# A tyrosine on a helix, and the nanobody loops around it

Start with one tyrosine on a target helix. Its broad aromatic ring invites nonpolar contact, and its backbone can take part in hydrogen bonds. Nearby, a short strand offers its edge to the binder. The target is the zinc finger ZPR1-type domain-containing protein from Methanonatronarchaeia, and the binder is a nanobody. Structures and outcomes alike are computed, not measured, and any of them could be mistaken.

Target sequence: MSSEKKGENTVTEEIVVSSREDLFIEVDRPAEGVLKVPELGVEITPGPAESEPLSDIMDLLTRIEGVLTSYVGESKRKKELLQKISQIKSGKKTITVVIEKPQE
Starting nanobody sequence: QVQLQESGGGLVQAGGSLRLSCAASGSISSFDSLGWYRQAPGKQRELVAVIVGGYFIYADSVKGRFTISRDNAKNTVYLQMDSLRPEDTAVYYCNALNFDDDEWNYWGQGTQVTVSS

Folding the sequences together gives this model.
């Protein structure tokens, strides 16, 4: 489920991921603004184009997982984040994905 | 060979702010990962914030209060720390990781942050 909130020169879209079926909701990295996954403490900014655009929530989670495993040092918090991602992918944990864009 | 030097730590009252800086002896734009970790007495070193490409990852305990950033022209990584709490007391370490044919993992010496109530 998604919703949209308007205010102070930004438009906010929220995508609720509460089941395995929601993993296939399409999501794009915004060209301007920020994609956030607050439960994971992750923010994704516009930047150099990745080799492939984002397709859906499953893809987003898999890329975050890859960043954590390849480029983040070992710590208790890294392990906790990976466990949360596993729970989300199995449908055991609900999260919200937030997309903040500037207004035209 | 890159060397990292942290600065900006110190003693601050709860609710206060500090800005940590990490100056690199070489270009930071070539690193795959730039980040801040912290270690409190008797605890393991823990992730605070990291930049990997366009991905910014924050520990739950600091999200909304801390902001990691970088200035490629100055070869410096920053950690802006707002709304500081006593539990943020730790030595803060800068980290840079280069994923080439070998893992190049550079750490600074650390800067002490102490938050009094």
């Amino acid at each position: 489920m998604s919703s949209e909130k308007k205010g102070e020169n930004t438009v906010t879209e929220e995508i609720v991921v509460s089941s395995r079926e929601d993993l296939f909701i399409e999501v794009d990295r915004p060209a301007e603004g920020v994609l956030k996954v607050p439960e994971l403490g992750v923010e994704i900014t516009p930047g150099p184009a990745e080799s492939e655009p984002l397709s859906d929530i499953m893809d987003l989670l898999t890329r975050i997982e890859g960043v954590l495993t390849s480029y983040v040092g070992e710590s208790k918090r890294k392990k906790e984040l990976l466990q949360k991602i596993s729970q989300i992918k199995s449908g055991k944990k609900t999260i919200t994905v937030v997309i903040e864009k500037p207004q035209e | 060979q890159v060397q990292l030097q942290e600065s900006g730590g110190g003693l601050v009252q709860a609710g206060g702010s500090l800005r940590l800086s990490c100056a690199a002896s070489g270009s930071i734009s070539s690193f795959d990962s730039l980040g801040w970790y912290r270690q409190a007495p008797g605890k393991q070193r823990e992730l605070v914030a990291v930049i990997v490409g366009g991905y910014f990852i924050y520990a739950d305990s600091v999200k909304g209060r801390f902001t990691i950033s970088r200035d490629n022209a100055k070869n410096t990584v920053y950690l802006q720390m707002d709304s500081l709490r006593p539990e943020d007391t730790a030595v803060y370490y800068c980290n840079a990781l280069n994923f080439d044919d070998d893992e190049w993992n550079y750490w600074g010496q650390g800067t002490q942050v102490t938050v009094s109530s």

Numbering is sequential along each chain shown, not an antibody scheme. The tyrosine is the target's Y71. In the starting model, D32 and S33 of the binder's CDR1, V52 of CDR2 and F99 of CDR3 all touch it. CDR2 residues G54, F56 and Y58 pair through their backbones with the target's T45, E43 and G41. Each round below tests mutations on the incumbent, the best design so far.

## The middle of CDR2

Problem: The starting design is the incumbent. In CDR2, Y55 sits against the target's I44, I64 and V67 and hydrogen-bonds to E50, while I57 sits against V42 and L68. Would you keep the Y55->S, I57->S variant or drop it?

Solution: Drop it; predicted binding suffers badly. The model finds no trustworthy placement for either serine, so no new contacts can be read. A likely reason is that small, polar serines replace two large side chains facing mostly nonpolar residues. The round cannot say which mutation matters more. The starting design stays.

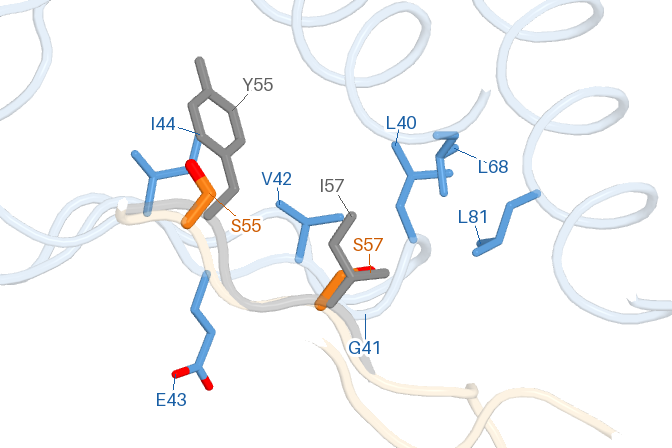
Close-up of Y55->S, I57->S, laid onto the earlier pose, near the target's V42, I44 and L68; old side chains are gray, new ones orange and target residues blue. In every panel, a dashed line is a polar contact in that particular model; the description keeps to bonds found in a majority of the models.

Problem: I57 is tested again, now with a CDR3 residue, W104, that has no steady contact with the target. After I57->V and W104->S, does binding to the target go down?

Solution: Yes, it is predicted to go down, and by a lot. V57 still touches the target's V42 but loses L68, and the whole pose shifts. Valine is smaller than isoleucine, which may explain the lost contact. S104 also has no steady contact, but its share in the result remains unknown. The starting design stays.

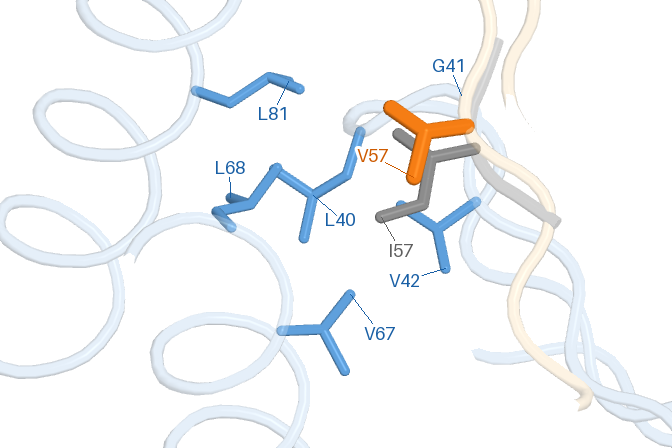
Close-up of I57->V near the target's V42, V67 and L68.

## CDR3 and the tyrosine

Problem: F99 in CDR3 lies against the target's Y71, ring beside ring. Should F99->I be avoided?

Solution: No, it is predicted to improve binding. I99 touches the same Y71, so the contacts listed do not explain the gain. They show only that a smaller, nonaromatic side chain can serve here. The F99->I design becomes the incumbent.

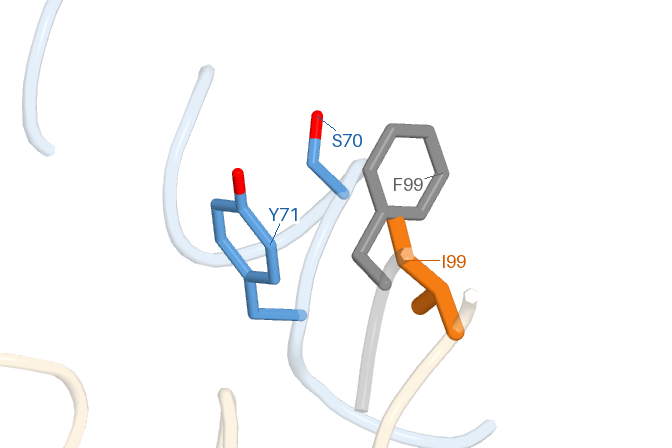
Close-up of F99->I near the target's S70 and Y71.

## CDR2 along the target's strand

Problem: Y58, near the end of CDR2, pairs backbone to backbone with the target's G41, and its backbone also hydrogen-bonds to R77. Would you keep the Y58->R variant or drop it?

Solution: Drop it; binding is expected to fall sharply. R58 pairs with the target's E43 instead of G41 and forms a salt bridge with it. The opposite charges suit each other, but the pose shifts, and the binder's K63 loses its hydrogen bond to the backbone of the target's P38. The salt bridge apparently does not pay for the rearrangement. The incumbent stays.

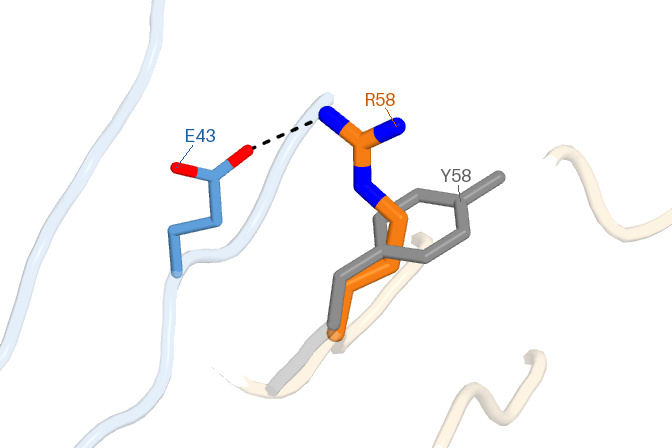
Close-up of Y58->R, with the old binder laid onto the new pose, near the target's E43.

Problem: G54 in CDR2 pairs with the target's T45 through its backbone, and I57 touches V42 and L68. Is binding going down after G54->P and I57->N?

Solution: Yes, the prediction is a large drop. Neither new residue has a reliable placement. Asparagine is polar where isoleucine met nonpolar side chains, which may be part of the trouble. Proline lacks the backbone N-H that glycine has, so it could also contribute; the two effects cannot be separated. The incumbent stays.

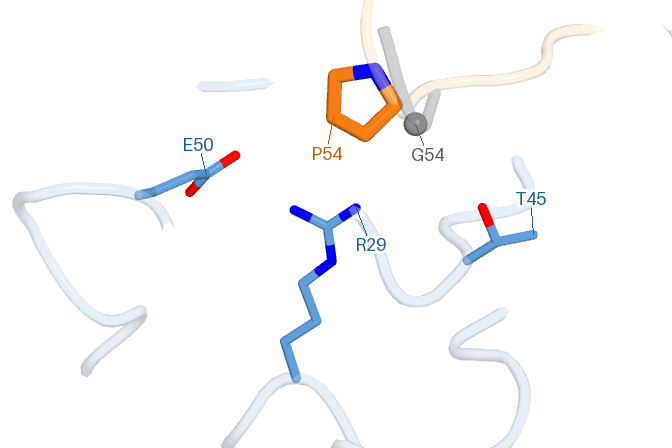
Close-up of G54->P, laid onto the earlier pose, near the target's R29, T45 and E50.

Problem: V50, at the start of CDR2, only grazes the target's V72. Should V50->K be avoided?

Solution: Yes, predicted binding drops steeply. The model no longer settles on a dependable pose. So slight a contact cannot account for so large a loss. Perhaps a long, charged lysine is poorly tolerated where a compact nonpolar side chain sat. The incumbent stays.

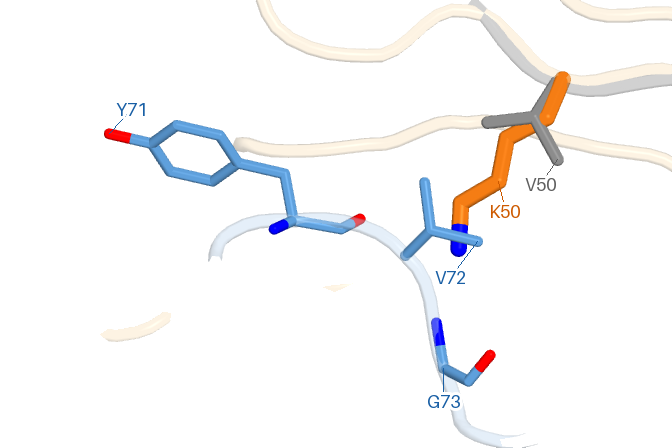
Close-up of V50->K, laid onto the earlier pose, near the target's Y71, V72 and G73.

Problem: This round replaces Y58 with a larger aromatic and returns position 99 to its starting residue. Would you keep the Y58->W, I99->F variant or drop it?

Solution: Drop it; modelled binding is far weaker. W58 pairs with the target's E43 rather than G41 and hydrogen-bonds to T45. F99 leaves Y71 for G66 and V67, in a different overall pose. The new contacts evidently do not make up for the old arrangement, but the round does not show which mutation upsets it. The incumbent stays.

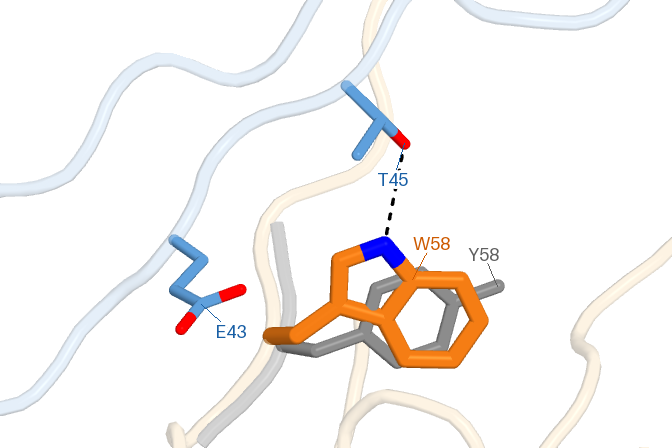
Close-up of Y58->W, with the old binder laid onto the new pose, near the target's E43 and T45.

Problem: I57 is now mutated alone. It still meets the target's V42 and L68. After I57->E, does binding go down?

Solution: Yes, it is predicted to go down greatly, and no credible pose remains. A negative charge is a poor match for two nonpolar side chains, which probably explains the loss. Here nothing else is mutated, so the result belongs to position 57. The incumbent stays.

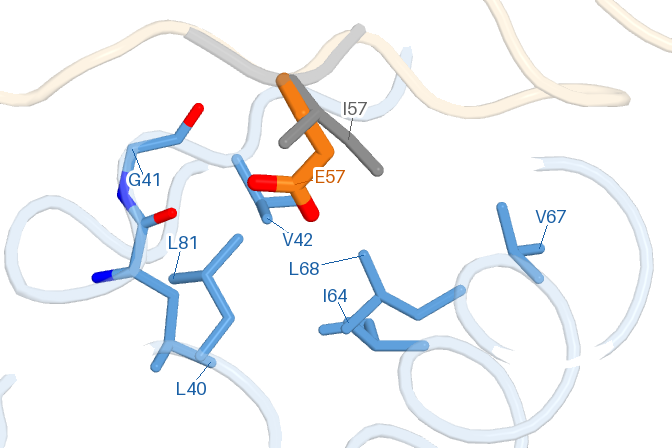
Close-up of I57->E, laid onto the earlier pose, near the target's V42, V67 and L68.

Problem: Y58 gives way to a nonpolar residue with neither ring nor hydroxyl. Should Y58->L be avoided?

Solution: Yes, binding is predicted to drop severely, without a dependable pose. The old contacts listed with G41 and R77 come from the binder's backbone, so they do not directly explain why the side chain matters so much. The incumbent stays.

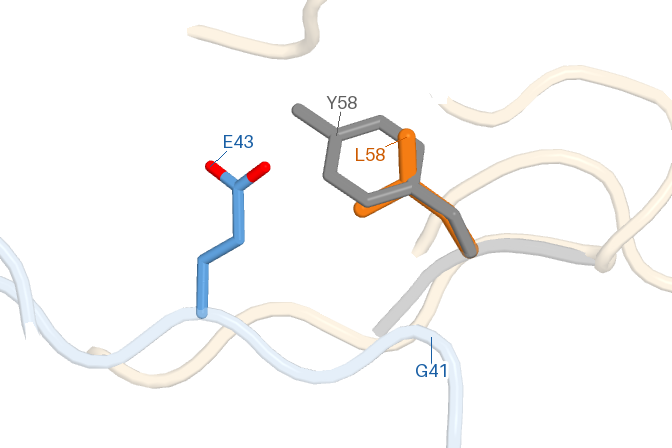
Close-up of Y58->L, laid onto the earlier pose, near the target's G41 and E43.

## CDR1 and CDR2 together

Problem: S33 in CDR1 touches the target's Y71 and hydrogen-bonds to its backbone. G54 pairs with T45. Would you keep the S33->V, G54->F variant or drop it?

Solution: Drop it; predicted binding is worse, though not drastically. V33 still touches Y71 but loses the hydrogen bond, as a nonpolar side chain must. F54 keeps the T45 pairing and gains the target's G47 and P48. Elsewhere, the binder's L47 loses R77 and I57 loses L68, while D60 and K63 come near the like charges of E80 and K84. The gains and losses cannot be assigned to one mutation. The incumbent stays.

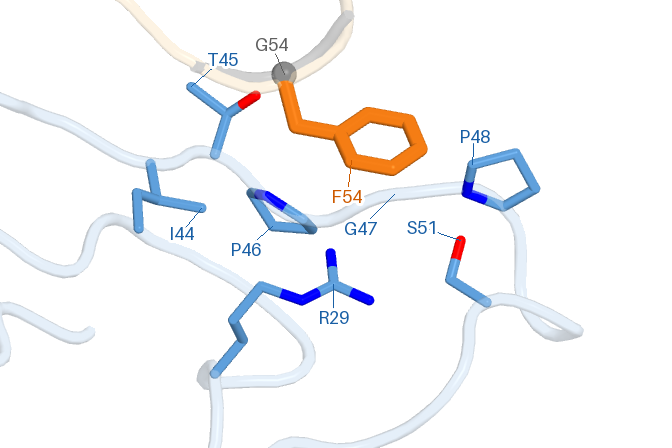
Close-up of G54->F near the target's T45, G47 and P48.

Problem: Y58 is replaced by a long, positively charged residue. After Y58->K, is binding going down?

Solution: Yes, the predicted fall is large. K58 merely skims the target's G41, V42 and E43, and the pose shifts. Nearby, Y55 loses I64, F56 loses E43 and I57 loses L68. Lysine's flexible charged chain seems a poor stand-in for tyrosine. The incumbent stays.

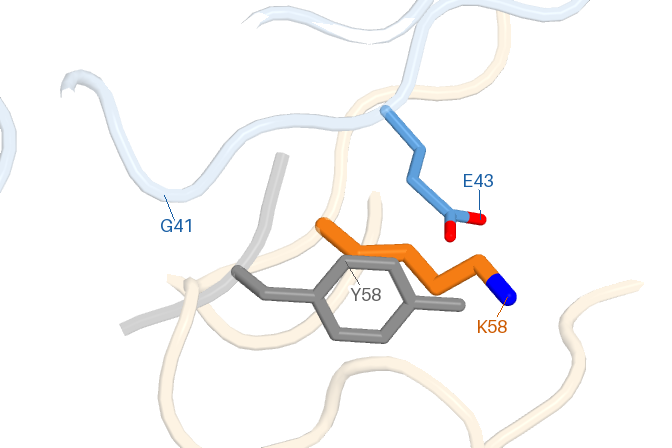
Close-up of Y58->K near the target's G41 and E43.

Problem: Two CDR2 tyrosines change at once. Y55 touches the target's I44, I64 and V67; Y58 keeps its backbone bonds to G41 and R77. Should Y55->L and Y58->F be avoided together?

Solution: Yes, predicted binding drops heavily. L55 keeps I44 and V67 and gains V42, but loses I64. F58 keeps both backbone partners, while I57 loses V42. The modest contact changes do not fully explain the size of the drop. Both mutations remove a tyrosine hydroxyl, which may matter, but neither is isolated. The incumbent stays.

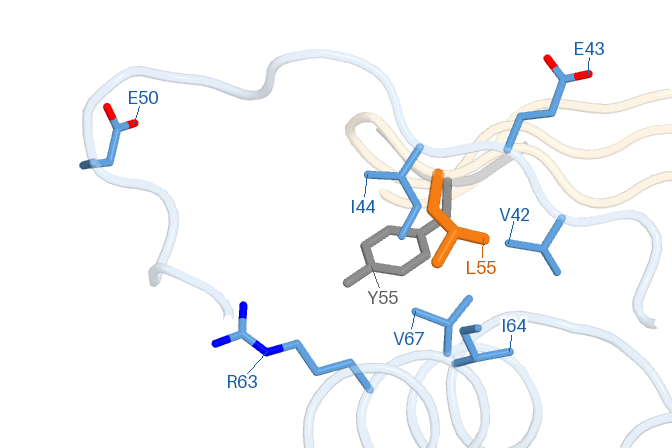
Close-up of Y55->L near the target's I44, I64 and V67.

Problem: G54 pairs with the target's T45, while F56 pairs with E43 and touches both E43 and T45. Would you keep the G54->Y, F56->L variant or drop it?

Solution: Keep it; binding is predicted to improve. Y54 retains the pairing, adds a backbone hydrogen bond to T45 and reaches P46, G47 and P48. L56 preserves the contacts of F56. The likeliest help is the ring's added nonpolar contact with the prolines, though the mutations were not tested apart. This design, which also carries I99, becomes the incumbent.

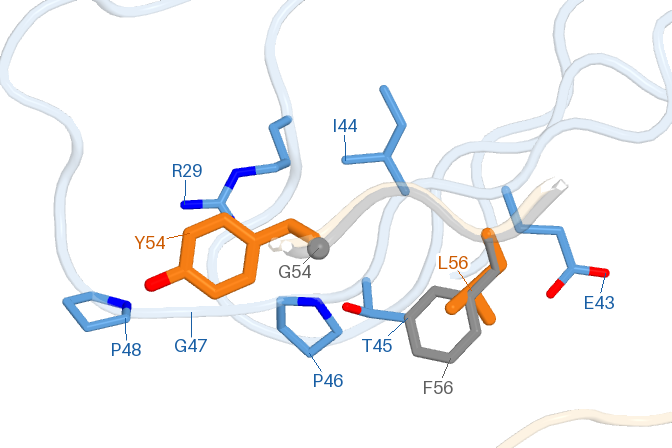
Close-up of G54->Y, F56->L near the target's E43, T45, P46 and P48.

## Back around Y71 and its neighbours

Problem: Y55 still lies against the target's I44, I64 and V67. After Y55->K, does binding go down?

Solution: Yes, very much so, according to the prediction. K55 has no lasting contact with the target, and the binder adopts a different pose. A charged lysine is probably a poor match for three nonpolar neighbours. The incumbent stays.

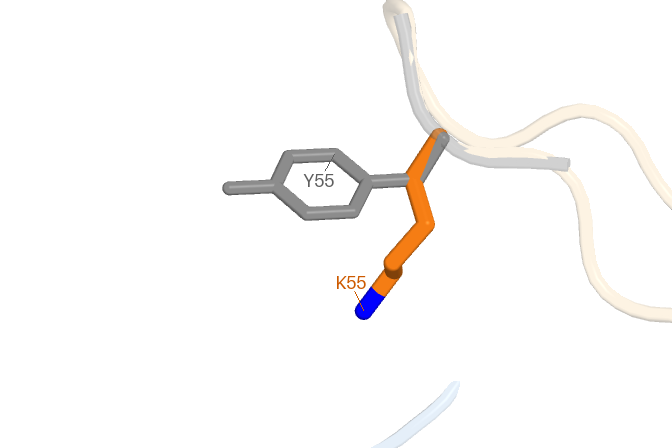
Close-up of Y55->K, with the old binder laid onto the new pose; no target residue is close enough to be drawn.

Problem: V52 in CDR2 touches the target's V67 and Y71. Should V52->I be avoided?

Solution: Yes, binding is predicted to drop, though less than in the round before. I52 touches the same two residues, but S33 loses its hydrogen bond to the Y71 backbone and I57 loses L68. Isoleucine is slightly larger than valine, and that extra bulk may disturb its neighbours. The incumbent stays.

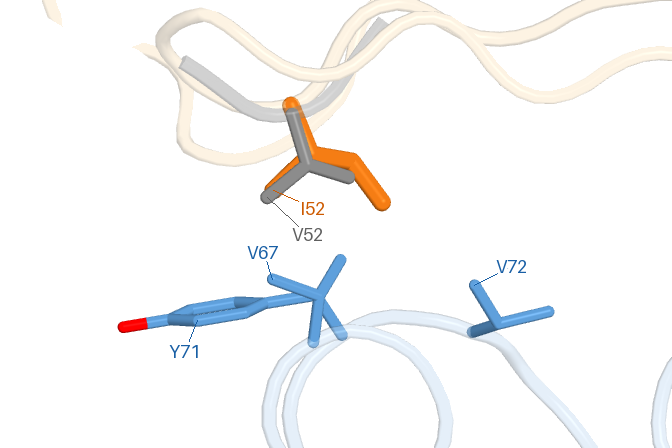
Close-up of V52->I near the target's V67, Y71 and V72.

Problem: Both CDR1 contacts change. D32 touches the target's Y71, and S33 hydrogen-bonds to its backbone. Would you keep the D32->L, S33->I variant or drop it?

Solution: Drop it; modelled binding suffers, though not drastically. L32 and I33 both touch Y71, but the hydrogen bond from S33 is gone. Nonpolar contact seems not to replace that polar one, though the share of D32->L is unknown. The incumbent stays.

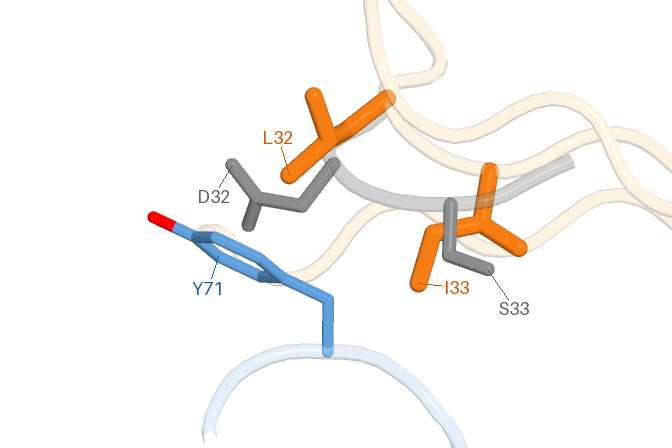
Close-up of D32->L, S33->I near the target's Y71.

## The whole interface

The best design overall carries G54->Y, F56->L and F99->I relative to the start, and is predicted to bind far better than it.

Final nanobody sequence: QVQLQESGGGLVQAGGSLRLSCAASGSISSFDSLGWYRQAPGKQRELVAVIVGYYLIYADSVKGRFTISRDNAKNTVYLQMDSLRPEDTAVYYCNALNIDDDEWNYWGQGTQVTVSS

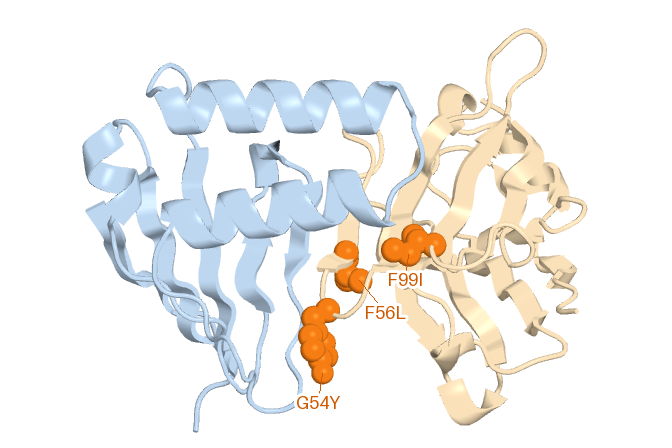
The whole final complex, with the target pale blue, the binder pale orange and the side chains that differ from the start shown as orange spheres.

What does this target want from a binder? The predictions favor a CDR2 that stays paired with the target's strand and fills the nonpolar surface beside it.

At 57, keep isoleucine for V42 and L68: glutamate alone fails, and serine, asparagine and the smaller valine fail in combinations. At 55, keep tyrosine against I44, I64 and V67; lysine alone fails, while serine and leucine were tested only alongside other mutations. At 58, keep tyrosine: arginine, leucine and lysine each fail alone, and tryptophan and phenylalanine fail in pairs. Holding the backbone contacts is not sufficient, since the phenylalanine variant keeps them.

At 54, a tyrosine that reaches the P46-P48 loop looks promising, but phenylalanine came in a losing pair, so an aromatic ring is no guarantee. At 56, leucine preserves phenylalanine's contacts, with its own effect unproven. At 50 and 52, favor valine over lysine and isoleucine respectively.

Around Y71, favor isoleucine over phenylalanine at 99, and a serine at 33 that can hydrogen-bond to the backbone. Keeping D32 is the cautious choice, as its replacement was never tested alone. Above all, avoid putting charge or small polar groups against the nonpolar patch, and do not count a new contact as a gain if the rest of the interface must move to make it.